Biochemist: How does a nanobody grip a mostly helical surface where greasy side chains lie right beside charged ones? The target is an archaeal winged helix-turn-helix domain-containing protein.

Target: MVESIFGVNAGIVWEALNLNGPMTIDALMKATALNPDEIYGALGWLGRENKISLETRGMARLFSLRS

Starting nanobody: QVQLQESGGGLVQAGGSLRLSCAASGSISSSDLLGWYRQAPGKQRELVAVIFSEIIKSADSVKGRFTISRDNAKNTVYLQMDSLRPEDTAVYYCNALSGSDFYPSYWGQGTQVTVSS

Folding the sequences together gives this model.
């Protein structure tokens, strides 16, 4: 159960990034209705899978899907 | 290849109910993440609810009012929408993601839900 929920959260975040392109944490919270802990867990999963890039643009940190 | 076809949308008064169906053609695995999204005019497509096995997650704005379910024998996912509000007005899209790689994601063509006051 615990591992399945992490995979679900990862899929939710993956689809948000697929739909919207690069996003901040705040944008992900609005698009997914996940709390910050759930979003960072999802990003960790996606990062382990080598699916995520992080870019800093000014003060904003943007997460995006690697192509 | 998976094709998704939504049905059950329409016009309903506030407080009313609708049941959306999404029939899949092709193979949907029990390991696929299935869900409903919606998009109101001028807004981004947003998550409504997802289902994976026994795990259900839904947006806070619909908790207690919308219920996602799945019938594996019919290759169909449902969204029961109760206590509808005008702000629920949107095109509702069915979505499927591979449980192992998420890619490719599949979308239906959408079904319009309009809630009048």
């Amino acid at each position: 159960m615990v591992e399945s929920i992490f995979g679900v959260n990862a899929g939710i975040v993956w689809e948000a990034l697929n739909l919207n392109g690069p996003m901040t944490i705040d944008a992900l919270m609005k698009a997914t209705a996940l709390n910050p802990d759930e979003i960072y867990g999802a990003l960790g999963w996606l990062g382990r899978e080598n699916k995520i890039s992080l870019e800093t643009r000014g003060m904003a940190r943007l997460f995006s899907l690697r192509s | 290849q998976v094709q998704l076809q939504e049905s059950g949308g329409g016009l309903v008064q506030a407080g009313g109910s609708l049941r959306l169906s999404c029939a899949a053609s092709g193979s949907i695995s029990s390991s696929d993440l299935l869900g409903w999204y919606r998009q109101a005019p001028g807004k981004q497509r947003e998550l409504v609810a997802v289902i994976f096995s026994e795990i259900i997650k839904s947006a806070d704005s619909v908790k207690g009012r919308f219920t996602i379910s799945r019938d594996n024998a019919k290759n169909t996912v449902y969204l029961q929408m109760d206590s509808l509000r005008p702000e629920d007005t949107a095109v509702y899209y069915c979505n499927a993601l591979s449980g192992s790689d998420f890619y490719p994601s599949y979308w239906g063509q959408g079904t319009q839900v309009t809630v009048s006051s």

Structural biologist: It has to cover the hydrocarbon while accommodating the charges. Every structure and binding change here is computed, not measured. Numbering is sequential along each chain, with no antibody scheme. Each trial makes substitutions in the template, the best nanobody so far.

Biochemist: Starting from that sequence, should E54D+D101Y+F102E be avoided?

Structural biologist: Not necessarily; it's predicted to be neutral, so the template stays. In CDR3, Phe102 lies against target Ala10, Gly11, Trp14 and Leu46, whereas glutamate only grazes the surface. Binder Tyr103 may compensate, gaining target Leu46 and a hydrogen bond to Glu49. Position 101 keeps its backbone hydrogen bond to target Lys51, and 54 has no steady contact either way.

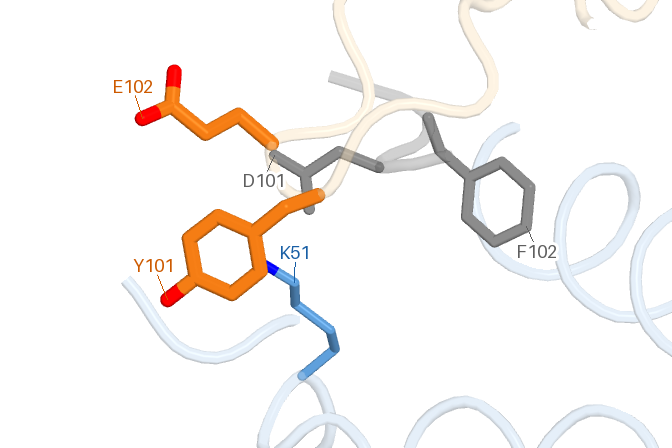
F102E and D101Y near target Lys51, with the old binder laid onto the new pose, old side chains gray, new ones orange and target residues blue. These views use one predicted model apiece and draw its polar contacts as dashes; a bond that most other predictions lack is treated as absent in the text.

Biochemist: Would L33V+I55Y+L97F leave it binding any differently?

Structural biologist: No, essentially no differently in the prediction, though the pose shifts. CDR2's Tyr55 gives up target Ser4 but hydrogen-bonds to Asn9. CDR1's Val33 loses target Gly11, and CDR3's Phe97 trades target Trp14 and Glu15 for Val8. Gains and losses seem to cancel, and nothing carries forward.

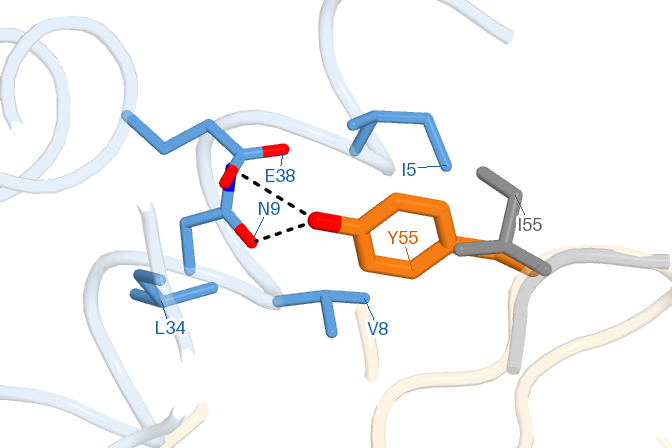
I55Y with target Ile5, Val8 and Asn9, the old binder laid onto the new pose.

Biochemist: Is L97A+F102H something I'd regret ordering?

Structural biologist: Probably; predicted binding gets worse. Leu97 covers target Gly11, Trp14 and Glu15, which alanine is too short to hold, and His102 only brushes the helix. Glycine leaves a hollow in a helix surface, and this pair probably leaves it poorly filled.

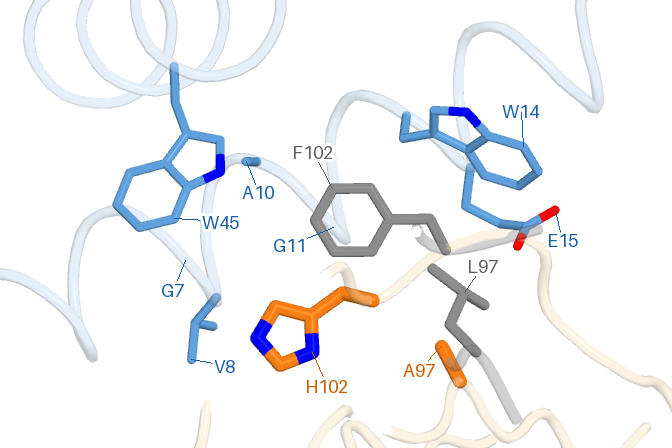
F102H and L97A around target Gly11, Trp14 and Glu15.

Biochemist: Should I avoid I55V+N95K+F102W?

Structural biologist: Yes, predicted binding drops sharply. Val55 loses isoleucine's hold on target Ser4, Ile5 and Val8. Trp102 moves over to target Ser4, Gly7, Val8 and Trp45, while CDR3's Lys95, like asparagine, makes only glancing contact. The pose shifts, and binder Leu33 and Val50 lose their packing, so the damage is hard to assign.

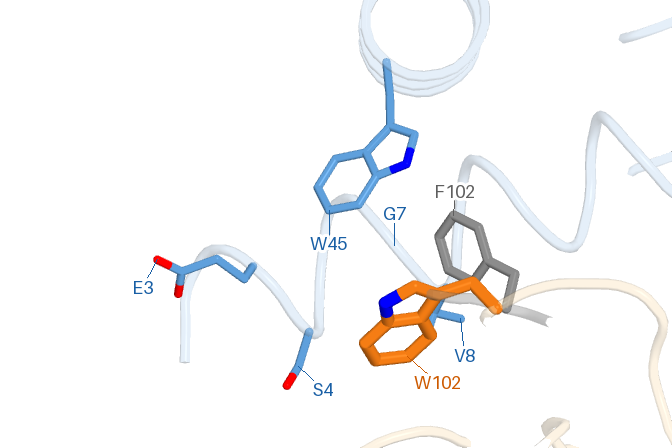
F102W with target Ser4, Gly7, Val8 and Trp45, the old binder laid onto the new pose.

Biochemist: Would D101L+Y103F bind any differently from the template?

Structural biologist: Yes, more weakly, the model says. Leu101 keeps the backbone bond to target Lys51, and Phe103 still rests on target Trp14. Binder Leu97 slips off target Glu15, but that also happens in the neutral first trial, so the contacts don't really explain the decline.

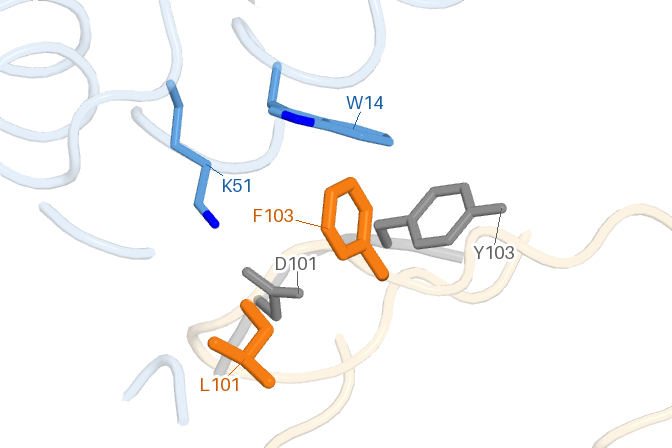
D101L and Y103F beside target Trp14 and Lys51.

Biochemist: Would I regret ordering F52Y+A59L+Y103W?

Structural biologist: Probably; binding is expected to weaken. In CDR2, Phe52 touches target Ser4 and Val8; tyrosine keeps Val8, exchanges Ser4 for Val2 and Glu3, and hydrogen-bonds to Val2's backbone. Position 59 still skims target Ala33, and Trp103 stays on target Trp14. Nothing there clearly accounts for the loss.

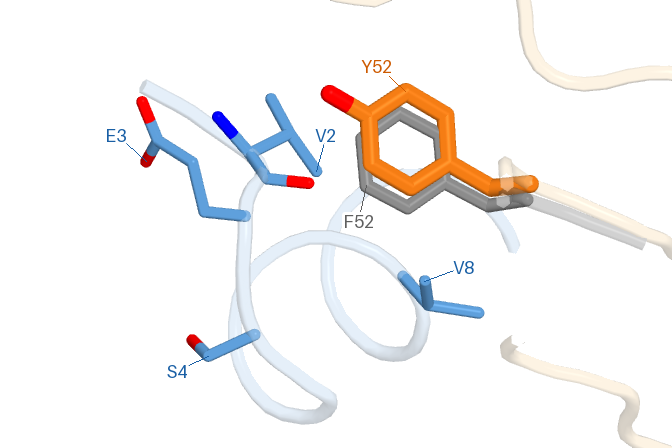
F52Y among target Val2, Glu3, Ser4 and Val8.

Biochemist: Is V50I+N95L one to avoid?

Structural biologist: Yes, computed binding falls a long way. CDR2's Ile50 keeps valine's contact with target Ile12, and Leu95 presses on target Glu15, which asparagine only grazes. Meanwhile binder Leu33 loses target Gly11, and binder Ser105 stops packing against target Trp14. The added bulk may prop the surfaces apart.

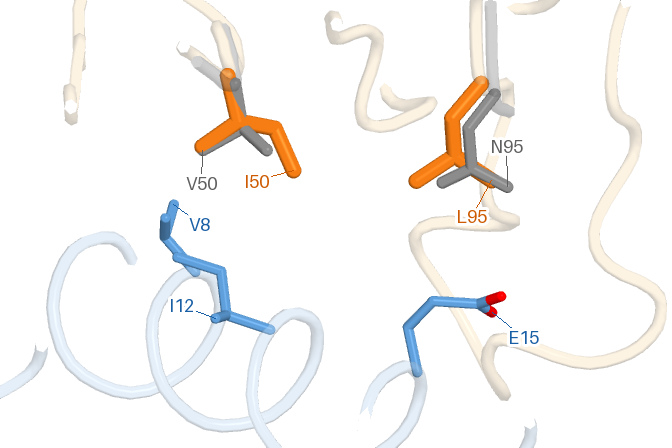
V50I and N95L facing target Val8, Ile12 and Glu15.

Biochemist: Does I55L+D101S+S105Y change binding?

Structural biologist: Yes, it's predicted to be far weaker, and no reliable pose emerges. In the template, Ile55 sits on target Ser4, Ile5 and Val8, Asp101 bonds to target Lys51, and CDR3's Ser105 hydrogen-bonds to target Glu15 beside Trp14. Tyrosine might not fit serine's space, but without a trustworthy structure that's a guess.

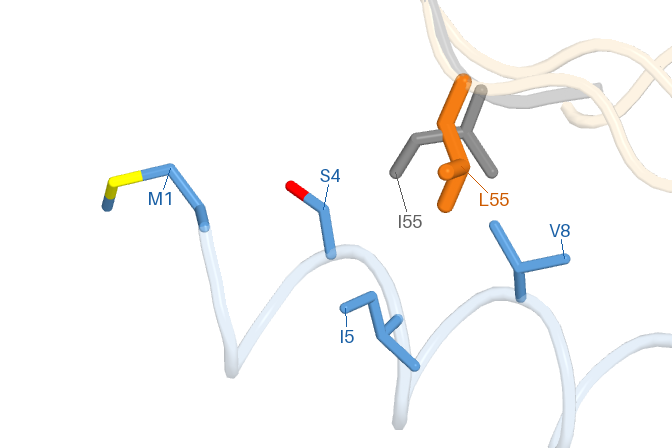
I55L with target Ser4, Ile5 and Val8.

Biochemist: Would F52V+S100G+S105A be an order I'd regret?

Structural biologist: Very likely; predicted binding gets much worse. Val52 loses target Ser4 and hardly reaches Val8. Ala105 still meets target Trp14 but has no hydroxyl for Glu15, and a new bond from binder Asn95 to that glutamate apparently isn't enough. Position 100 just brushes target Lys51, as before.

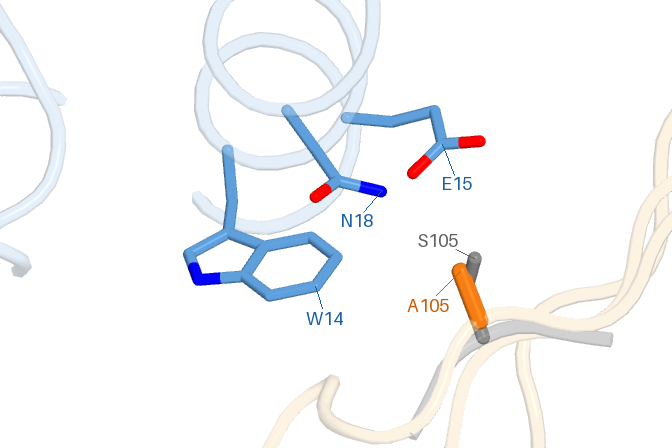
S105A beside target Trp14, Glu15 and Asn18.

Biochemist: Should S31G+D101R+F102I be avoided?

Structural biologist: Yes, modelled binding drops. Ile102 abandons phenylalanine's patch, and binder Tyr103 picks up target Leu46 and Glu49, much as in the first trial. Arg101 keeps the backbone bond to target Lys51, though putting like charges together may cost something. CDR1's position 31 has no steady contact before or after.

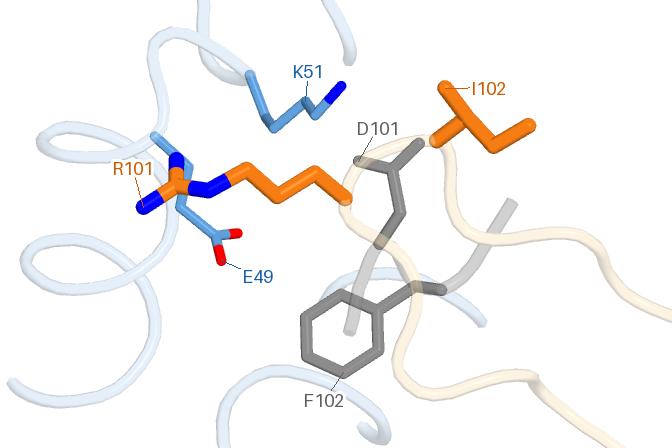
F102I and D101R near target Glu49 and Lys51, the old binder laid onto the new pose.

Biochemist: Would F52L+P104L bind any differently?

Structural biologist: Yes, more strongly by prediction, and it becomes the template. Leu52 keeps target Val8 and exchanges Ser4 for Glu3. Backbone hydrogen bonds appear from binder Ser31 to target Met1 and from framework Leu47 to target Ala31, while Phe102 loses its steady contacts. Position 104 has none as proline or leucine, but removing proline could relax CDR3. Either substitution might be responsible.

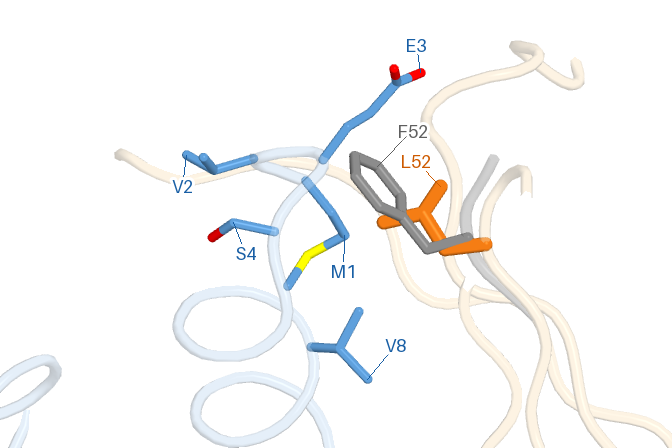
F52L near target Glu3, Ser4 and Val8.

Biochemist: On that template, would I regret I55F+L97F?

Structural biologist: Very likely; expected binding gets far worse. Phe55 keeps target Ser4 and Ile5 but loses Val8. Phe97 keeps target Gly11 and Trp14 but loses Met1, and both new backbone bonds go. The rings may fit this pose poorly, although aromatics at both positions are tolerated in the second trial's shifted pose.

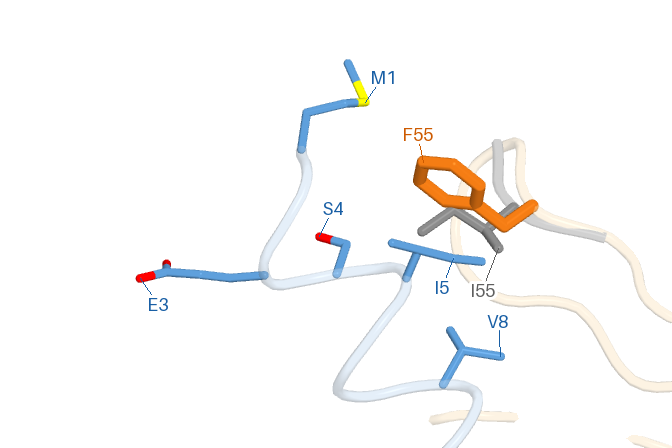
I55F with target Ser4, Ile5 and Val8.

Biochemist: Should I steer clear of K57D+L97I+S100N?

Structural biologist: Yes, predicted binding drops steeply. CDR2's Lys57 lays its hydrocarbon chain against target Ile5 and Ile12 and forms a salt bridge with Glu38. Aspartate, short and negative, loses nearly all of that, which is my leading suspect. However, Ile97 also trades target Gly11 for Glu15, Asn100 drifts toward target Met1, and the pose shifts.

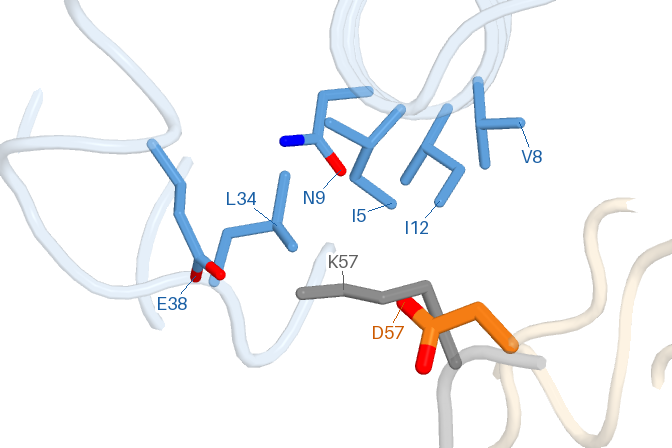
K57D with target Ile5, Ile12 and Glu38.

Biochemist: Would L97D+S105D make any difference to binding?

Structural biologist: Yes, it's computed to bind far more weakly. Asp97 gives up leucine's packing, and Asp105 replaces the hydrogen bond to target Glu15 with one to Asn18. Both carboxylates now sit near Glu15, so repulsion is a likely cause.

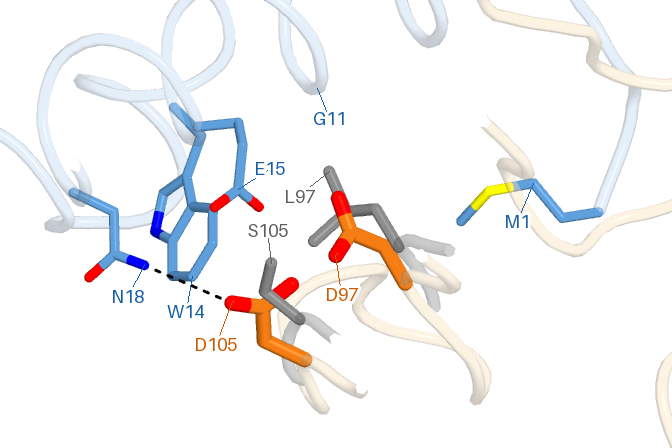
S105D and L97D around target Trp14, Glu15 and Asn18.

Biochemist: Is S31Y+G99K something I'd regret?

Structural biologist: Not really; predicted binding is about unchanged, so the template stands. Where CDR3's Gly99 only skims target Met1, lysine makes a salt bridge with target Glu49. But Tyr31 loses the backbone bond to Met1, and binder Leu47 loses its bond to target Ala31, perhaps offsetting the gain.

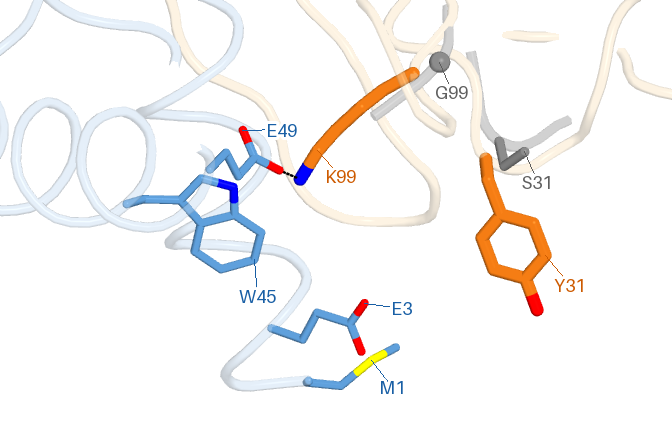
S31Y and G99K with target Met1 and Glu49.

Biochemist: Should G99M+S100G+F102I be avoided?

Structural biologist: No, it boosts predicted binding and becomes the template. Met99 lightly touches target Gly7 and Gly11, Gly100 drops serine's faint contacts, and position 102 still has no steady partner. The backbone bonds to target Met1 and Ala31 even disappear, so contacts don't explain the gain; loop shape might. F102I also appears in a weaker design, so its effect probably depends on its company.

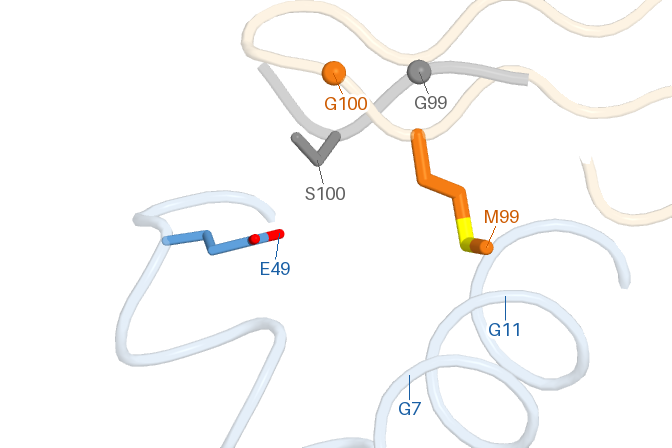
G99M and S100G near target Gly7, Gly11 and Glu49.

Biochemist: Would L33W+L97F bind differently from that template?

Structural biologist: Yes, far more weakly in the model. Trp33 keeps leucine's contacts with target Val8 and Gly11, and Phe97 adds target Glu15 to Gly11 and Trp14. Yet framework Tyr37 and Trp107 both lose Glu15. Two large rings over the same glycine may push the framework off the helix.

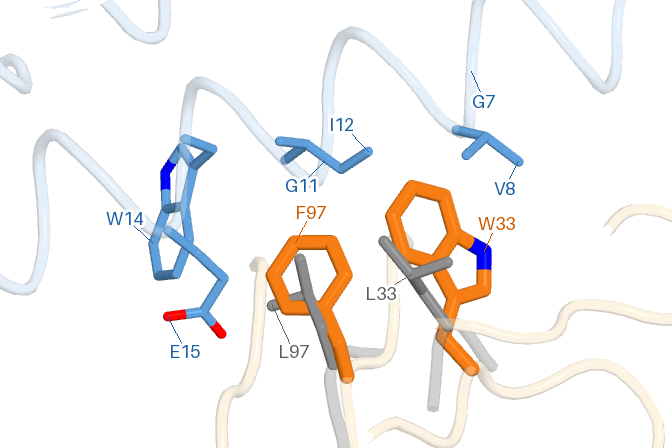
L33W and L97F around target Val8, Gly11, Trp14 and Glu15.

Biochemist: Which design comes out best overall?

Structural biologist: The one carrying F52L+P104L and G99M+S100G+F102I. Its predicted binding is far better than the starting nanobody's, and its interface is confidently modelled.

Final nanobody: QVQLQESGGGLVQAGGSLRLSCAASGSISSSDLLGWYRQAPGKQRELVAVILSEIIKSADSVKGRFTISRDNAKNTVYLQMDSLRPEDTAVYYCNALSMGDIYLSYWGQGTQVTVSS

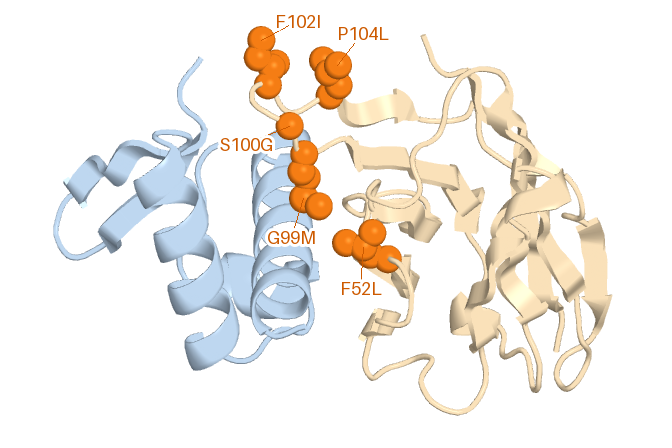
The whole final complex, target pale blue and binder pale orange, with side chains that differ from the start as orange spheres.

Biochemist: So what does this target want from a binder?

Structural biologist: The predictions favor medium-sized aliphatic side chains along its helix: binder Leu33 and Leu97 over target Gly11, Leu52 and Ile55 on target Val8, and Leu47 and Val50 on target Ile12. Framework Tyr37, Arg45 and Trp107 cover target Leu19.

Around those, they favor matched polar partners: binder Lys57's long, positive side chain for target Glu38, Ser105's small hydroxyl for target Glu15, and Tyr103 lying on target Trp14 while hydrogen-bonding to Glu49. The bond to target Lys51 uses backbone and survives several side chains at binder position 101, and position 102 needn't be aromatic.

They disfavor acids near target Glu15 or Glu38, longer side chains at binder position 95, paired rings at 33 and 97, and trimming 52, 55 or 97. Since every trial combines substitutions, these single-position preferences remain inferences.